Designing a minibinder against a MerR family transcriptional regulator

The target is a MerR family transcriptional regulator from Bacillota.

Target sequence: MVRKYYLQIYRHPLYSQDEAGWVQIQSLGIHPEVVRRLAELGIVEVVDDRLRADEVRRLYKVLRLRQTLGVNLPGASIIADLLDRIESLQQEVERLRRR

Starting binder: MSRRERIERFKRRSRRGDRRFIRKFRRFAAESGSGDDPSESQVSLIGEAYIAAKALEMAVLRRLRRLLDEDDDEDDDDDD

A model of the two together, with the target as the first chain:
């Protein structure tokens, strides 16, 4: 029987953000040490224990990739970047086909 | 924006993406050397994803260049 000792990753978490679009690290349901490690690696930007909403989406994408693919955090960040790049390129190909 | 400018912008974005990949890959390798070896499958997955991105990138660049060459009186022999 497999025990659950891994981070619970939320695809579309409910979180509150302030009027400027900042989200507190404590509200993410993730150990703050994990978020700080992502900031140390340059994967997300943390300011005064807060993230912008788009950085929160990136944070969850990276953590989901780590859990799903079993790669370390730097590897998950690389995969996230490459998937975004591939998606953008696929959109460009489709746009050029319509012309 | 002219087609030539579009090609140059695309090339700059490509080079920026490659530099970012190299920087992050070095971190990935350094993290492994601290006691958590990445599996060969992790390395292979990252490599395959990069190769796929480069293949699509080259396809986009080829199409953009073709469009530039089709401006006026395109009569070049491609077998040259």
């Amino acid at each position: 029987m497999v025990r659950k000792y891994y981070l619970q990753i939320y695809r579309h978490p409910l979180y509150s953000q302030d009027e400027a679009g900042w989200v507190q690290i404590q509200s993410l349901g993730i150990h703050p040490e994990v978020v700080r490690r992502l900031a140390e690696l340059g994967i997300v930007e943390v300011v005064d224990d807060r993230l912008r909403a788009d950085e929160v989406r990136r944070l969850y994408k990276v953590l989901r990739l780590r859990q799903t693919l079993g790669v370390n955090l730097p590897g998950a960040s690389i995969i996230a970047d490459l998937l975004d790049r591939i998606e953008s390129l696929q959109q460009e190909v489709e746009r050029l086909r319509r012309r | 924006m002219s087609r030539r400018e579009r090609i140059e912008r695309f090339k700059r974005r490509s080079r920026r993406g490659d530099r970012r990949f190299i920087r992050k890959f070095r971190r990935f390798a350094a993290e492994s050397g601290s006691g958590d070896d990445p599996s060969e499958s992790q390395v292979s997955l990252i490599g395959e994803a990069y190769i796929a991105a480069k293949a699509l990138e080259m396809a986009v660049l080829r199409r953009l260049r073709r469009l530039l060459d089709e401006d006026d009186d395109e009569d070049d022999d491609d077998d040259d």

Every structure and every verdict on binding here comes from a computed prediction, not a measurement.

1. The first design is F25L+I46M. The binder's Phe25, in helix 1, rests against target Ile78, while its Ile46, in helix 2, touches target Ile78 and Ile79. The result is a large predicted loss. The model cannot place the variant reliably. Both replacements are hydrophobic, which suggests that shape matters as well as greasiness here, though either could be responsible. The starting design remains the running best.

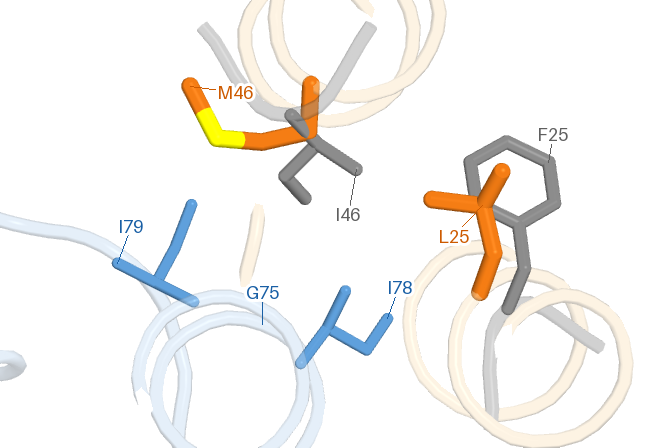
I46M and F25L on the earlier design's pose near target Gly75, Ile78 and Ile79, with old side chains gray, new ones orange and target residues blue. Here and below, any dashes link polar atoms that lie close in one sampled model; only those that persist from model to model count as bonds in the text.

2. S14D+R63V changes binder Ser14, in helix 1, which grazes target Arg85, and binder Arg63, in helix 2, which lies against target Leu96. This design scores far below the running best. No dependable complex emerges. Valine is shorter than arginine and less comfortable in a helix, but its effect cannot be separated from that of the new aspartate.

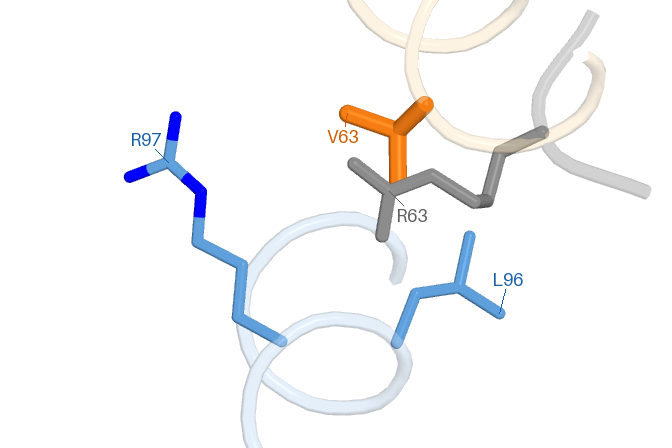
R63V beside target Leu96 and Arg97.

3. In F10L+K54R, the binder's Phe10 (helix 1) starts out touching target Leu89, and its Lys54 (helix 2) sits near the similarly charged target Arg85. The pair is predicted to diminish binding. The binder's placement becomes uncertain, so both a poorer hydrophobic fit and a bulkier positive group near Arg85 are possible causes.

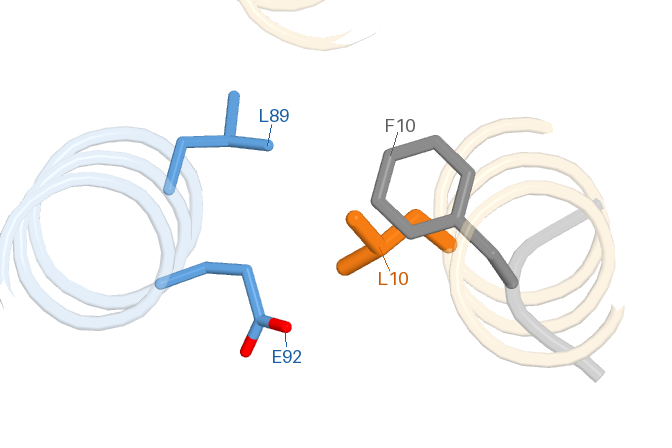
F10L with target Leu89 and Glu92.

4. A52Q lengthens a binder residue in helix 2 that only just reaches target Ile86. This design is more likely to bind, by the model. Gln52 now lies against Ile86, probably because its methylene groups cover hydrophobic surface beyond the reach of alanine while its amide can stay in water. A52Q is carried forward in the new running best.

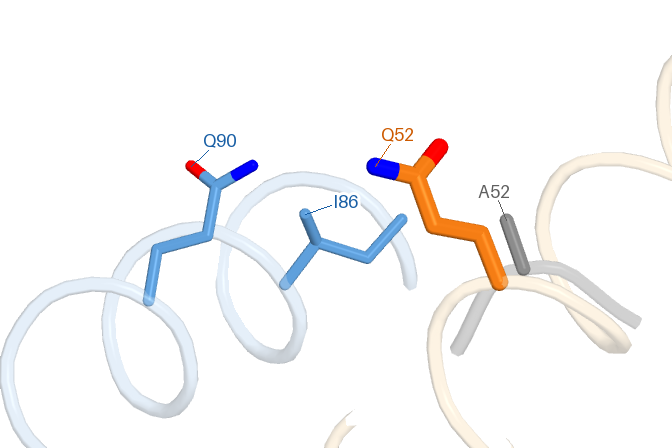
A52Q with target Ile86 and Gln90.

5. E57V+R63L replaces two charged residues in binder helix 2. Glu57 forms a salt bridge with target Arg85 and touches target Leu89; Arg63 leans on target Leu96 and hydrogen-bonds to its backbone. The outcome is a predicted loss. Val57 still touches Leu89, and Leu63 meets target Val93 and Leu96, but both polar links vanish, as does a hydrogen bond from the backbone of binder Gly17 to Arg85. Hydrophobic contact apparently does not compensate.

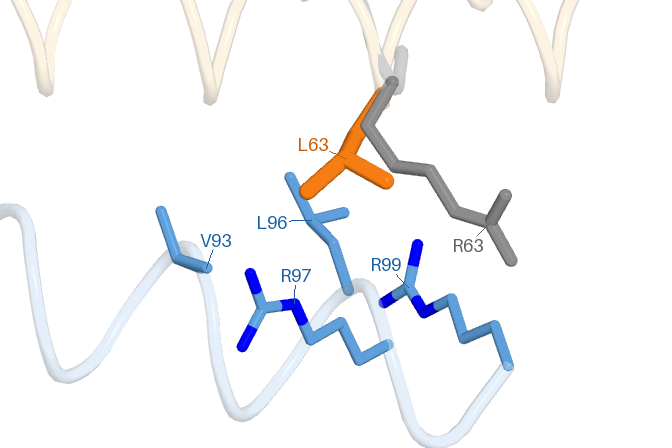
R63L among target Val93, Leu96, Arg97 and Arg99.

6. R13F puts an aromatic ring in binder helix 1, where Arg13 brushes target Ser88. It scores below the running best. The model settles on no reliable arrangement, and so slight an original contact does not explain the loss.

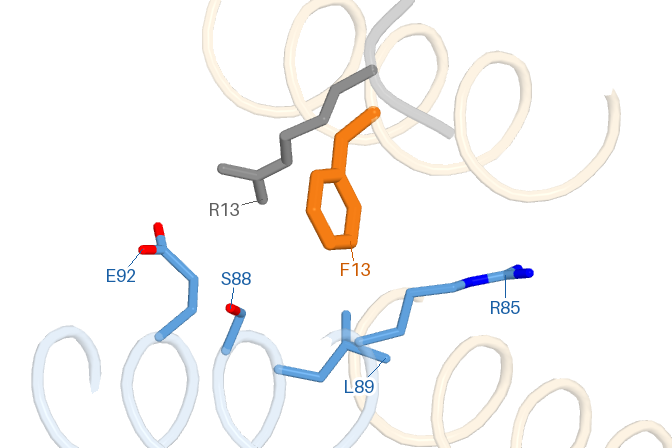
R13F near target Arg85, Ser88, Leu89 and Glu92.

7. V60A trims binder Val60, which sits in helix 2 against target Glu92. The design is much less likely to bind, by the model. It has no trustworthy docked structure. Since alanine suits helices well, the likelier cause is the removal of nonpolar bulk that seats this stretch against the target helix.

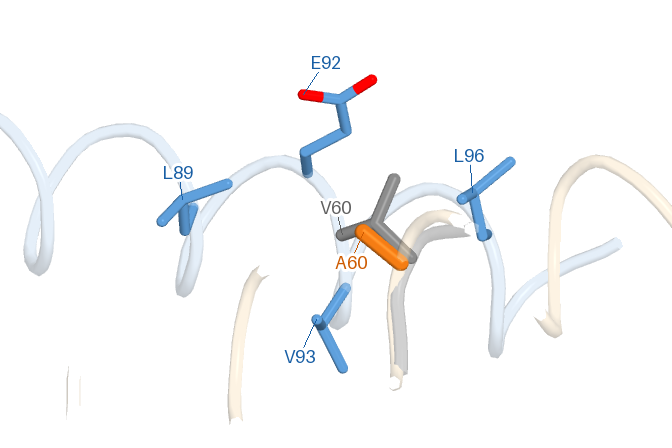
V60A on the earlier design's pose, with target Leu89, Glu92, Val93 and Leu96.

8. R6W alters binder Arg6, a helix 1 residue with no stable target contact in the running best. The substitution is predicted to be harmful. Trp6 reaches target Glu92, but binder Gly17 loses its backbone hydrogen bond to target Arg85, and binder Arg63 gives up packing against target Leu96 and nears the positive target Arg97. The large ring may gain its contact by disturbing others.

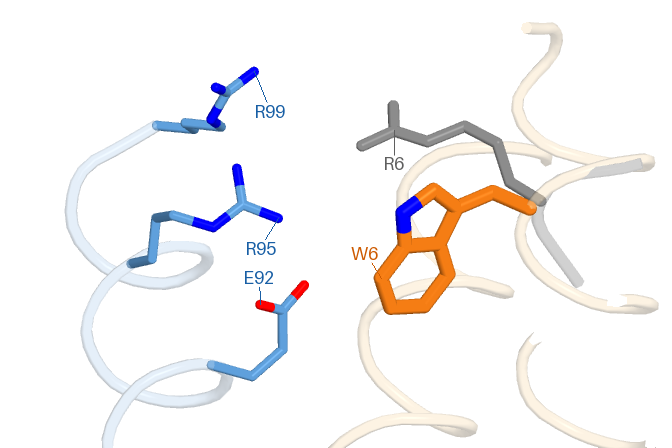
R6W with target Glu92, Arg95 and Arg99.

9. R6K gives the same unengaged binder residue, Arg6, a different positive side chain. The design scores about level with the running best, which is retained. Lys6 lies near target Arg99, but any repulsion seems to cost little, perhaps because the target's terminal residue can move aside.

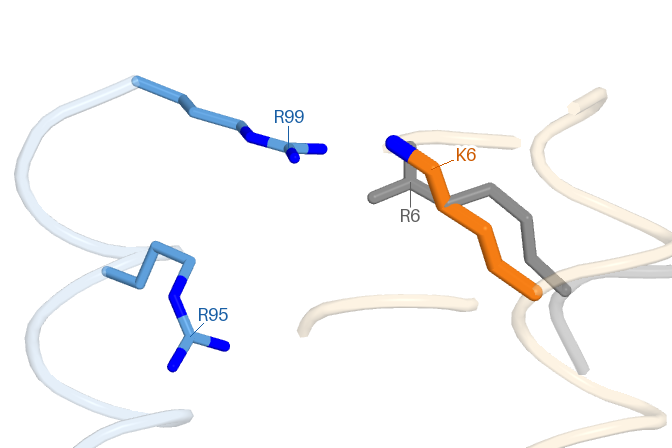
R6K near target Arg95 and Arg99.

10. R6I+E57D makes the binder's free Arg6 hydrophobic and shortens its Glu57, the partner of target Arg85 and Leu89. Together they are predicted to be harmless, with no clear gain, and neither is kept. Ile6 finds no lasting partner. Asp57 holds the salt bridge but leaves Leu89, and binder Leu45 parts from target Leu69. Set beside design 5, this suggests that charge matters more than packing at position 57.

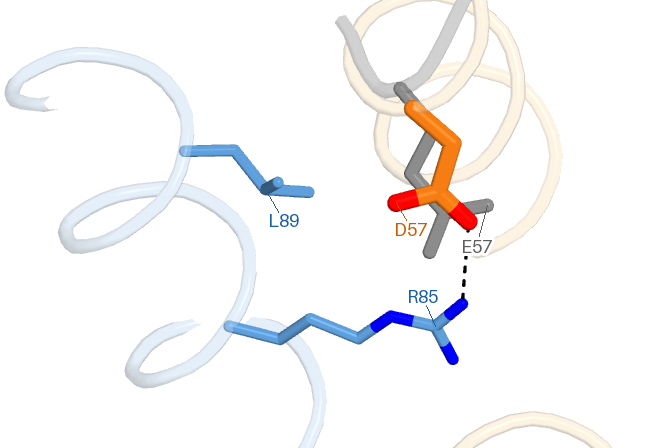
E57D with target Arg85 and Leu89.

11. K54R now appears alone, changing the binder lysine that lies close to target Arg85. It is predicted to diminish binding sharply. No convincing complex remains to inspect. Arginine's longer reach and broad guanidinium group may crowd or repel Arg85, so even a swap that preserves charge can be disruptive. It may also have contributed to the loss in design 3.

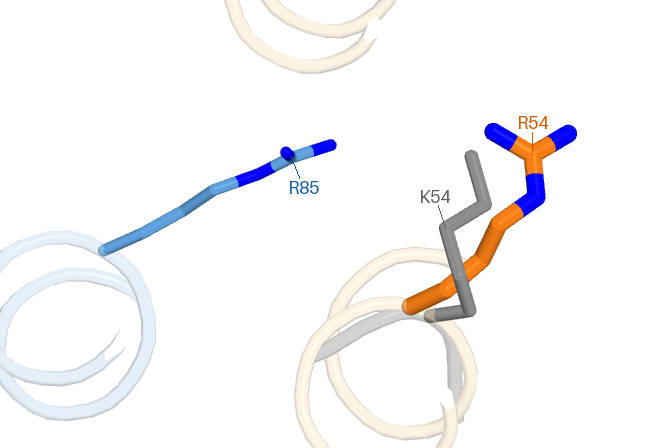
K54R on the earlier design's pose, beside target Arg85.

12. K24R+L45I changes both binder helices. In helix 1, Lys24 forms a salt bridge with target Asp81, hydrogen-bonds to Ser77, touches Ile78 and lies near Arg58. In helix 2, Leu45 contacts target Leu69 and Ile79. The design scores below the running best. Arg24 keeps Asp81 and Ile78 but trades Ser77 for the backbone of target Gly42, while Ile45 retains only Ile79. Binder Gln42 gains a hydrogen bond to the backbone of target Gly70, apparently too little to offset a poorer fit at one or both sites.

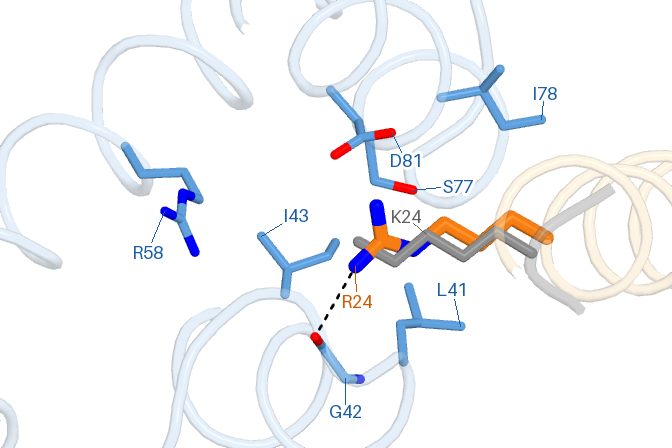
K24R among target Leu41, Gly42, Ile43, Arg58, Ser77, Ile78 and Asp81.

13. E57A removes the binder side chain that pairs with target Arg85 and rests on Leu89. A large predicted loss follows. The model can no longer dock the binder with confidence. Aspartate was tolerated here, whereas the designs with valine and alanine both fall behind, pointing to a need for negative charge opposite Arg85.

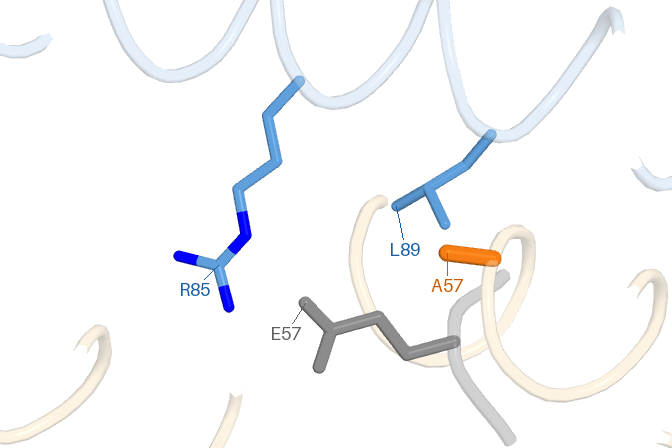
E57A on the earlier design's pose, with target Arg85 and Leu89.

14. A49Y enlarges binder Ala49, in helix 2, whose methyl group touches target Leu82. The substitution is predicted to boost binding. Tyr49 spreads across target Ile79, Leu82, Leu83 and Ile86. Covering this hydrophobic patch seems to outweigh the contacts lost elsewhere, between binder Arg27 and target Leu41 and between binder Glu31 and target Pro74. A49Y joins A52Q in the running best.

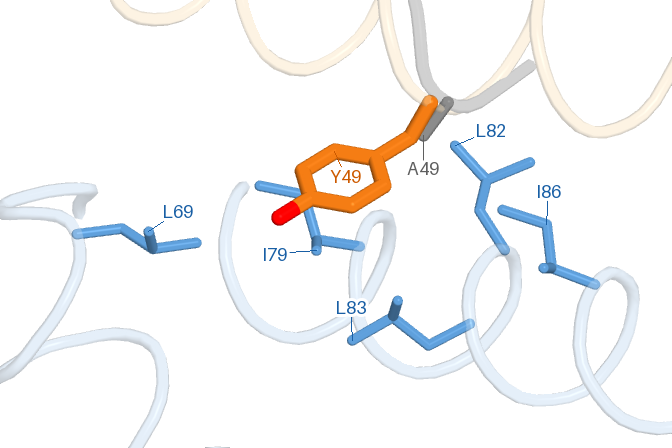
A49Y with target Leu69, Ile79, Leu82, Leu83 and Ile86.

15. Q52N+A53N alters neighbors in binder helix 2: Gln52 lies against target Ile86, and Ala53 skims target Ile86 and Leu89. This design scores far below the running best. The shorter Asn52 hardly reaches Ile86, while Asn53 presses against target Leu82 and Arg85. That arginine loses its salt bridge to binder Asp18 and its hydrogen bond to the backbone of binder Gly17. Lost packing, crowding and asparagine's low helix propensity could all contribute.

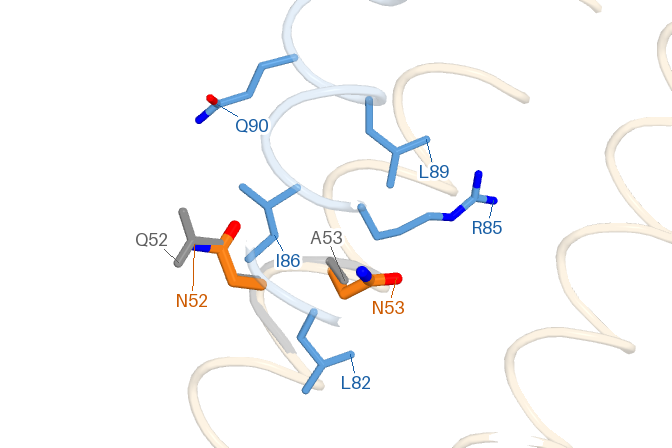
A53N and Q52N with target Leu82, Arg85, Ile86, Leu89 and Gln90.

16. R27I+E57D changes binder Arg27, in helix 1 and now without a steady partner, and binder Glu57, which engages target Arg85 and Leu89. The pair yields a predicted gain. Ile27 settles on target Pro74, which binder Phe28 leaves, and Asp57 keeps only the salt bridge. Binder Glu31 gains a salt bridge with target Arg37 and binder Arg20 packs against target Asp81, though binder Gly17 loses its hydrogen bond. Isoleucine plausibly suits the nonpolar proline ring, but neither substitution is tested alone. Both are carried forward.

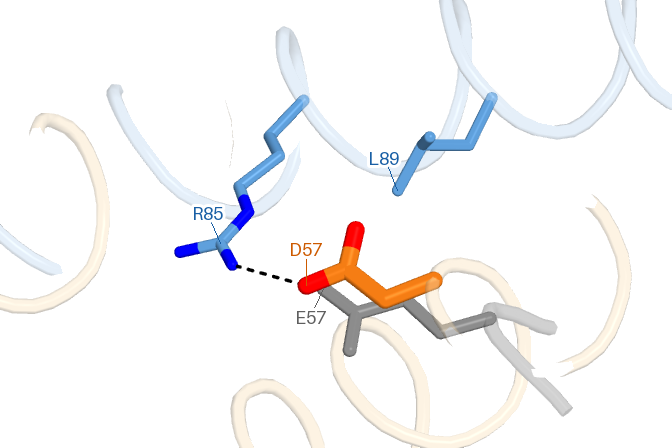
E57D beside target Arg85 and Leu89.

17. F25D puts a carboxylate where the binder's Phe25 ring meets target Ile78. By the model, the design is far less likely to bind. Its position on the target is unresolved. Aspartate probably both removes packing and brings charge into a nonpolar site, consistent with the hint from design 1 that the ring matters.

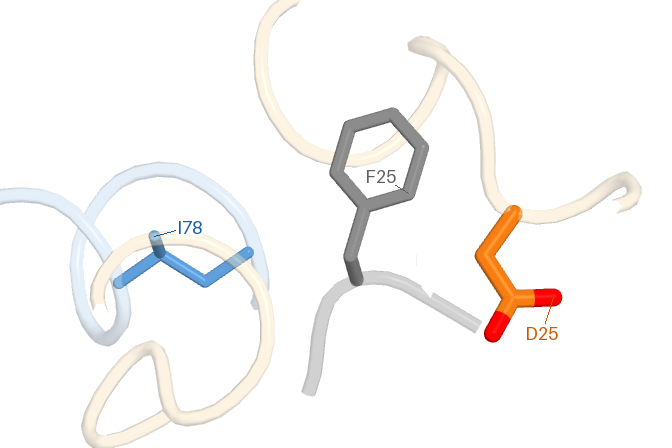
F25D on the earlier design's pose, beside target Ile78.

18. V60I adds a carbon to binder Val60, which touches target Glu92. Predicted binding is essentially unchanged, and the running best keeps valine. Ile60 reaches target Leu89, Val93 and Leu96 as well as Glu92. Taken with design 7, this suggests that valine already supplies enough bulk, and that wider contact need not help.

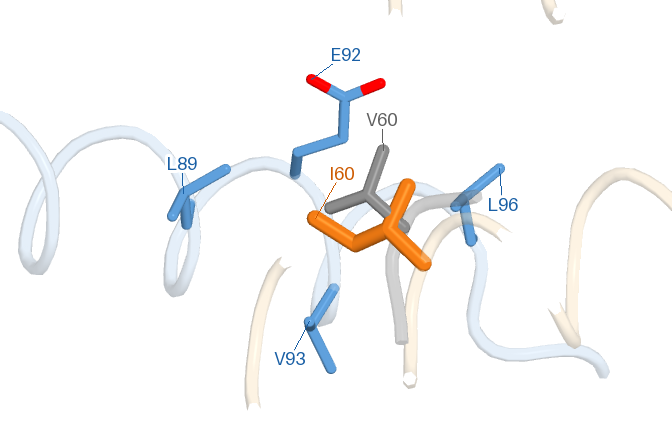
V60I among target Leu89, Glu92, Val93 and Leu96.

19. A53D introduces a negative charge at binder Ala53, which now sits against target Arg85. The substitution is predicted to be very harmful. Although opposite charges could pair, the model finds no reliable complex. As with asparagine in design 15, there may be too little room for a larger polar group beside the hydrophobic patch.

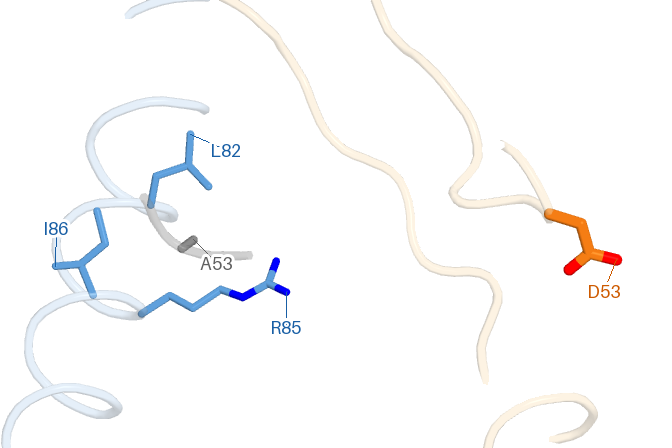
A53D on the earlier design's pose, with target Leu82, Arg85 and Ile86.

The overall best is design 16, which carries R27I+A49Y+A52Q+E57D. It scores far above the starting design, and its interface is predicted with confidence.

Final binder: MSRRERIERFKRRSRRGDRRFIRKFRIFAAESGSGDDPSESQVSLIGEYYIQAKALDMAVLRRLRRLLDEDDDEDDDDDD

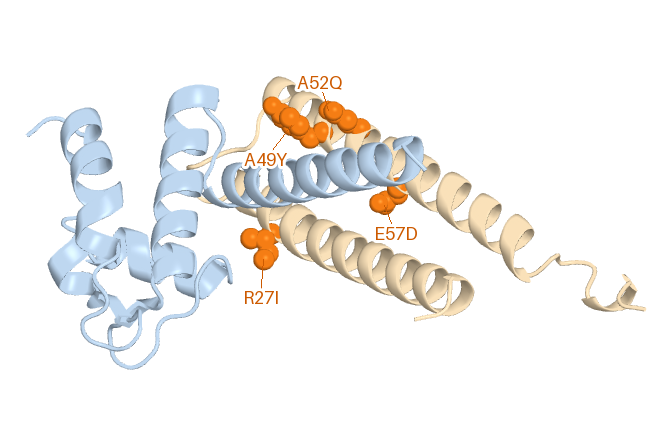
The whole final complex, with the target pale blue, the binder pale orange and the side chains changed from the start as orange spheres.

The predictions favor a binder that covers the target's hydrophobic stripe of Ile78, Ile79, Leu82, Leu83 and Ile86. The clearest gains come from a large aromatic residue at binder position 49 and a side chain long enough to reach Ile86 at position 52. Binder Phe25, Leu45 and Ile46 appear best retained, although the last two change only in pairs. Binder Phe21, Phe28, Tyr50 and Leu56 also line this stripe but are untested. Toward the ends of the interface, binder position 60 calls for valine or isoleucine, and isoleucine at 27 fits against target Pro74.

Around that core, the predictions favor matched charges. Target Arg85 pairs with binder Asp18 and with an acidic residue of either length at 57, while target Asp81 pairs with binder Arg20 and Lys24. Near Arg85, the model prefers a small alanine at binder position 53 and lysine over arginine at 54. It disfavors putting charge on the hydrophobic stripe, removing the acid at 57, shrinking position 60, and adding bulky aromatic rings at the peripheral binder positions 6 and 13.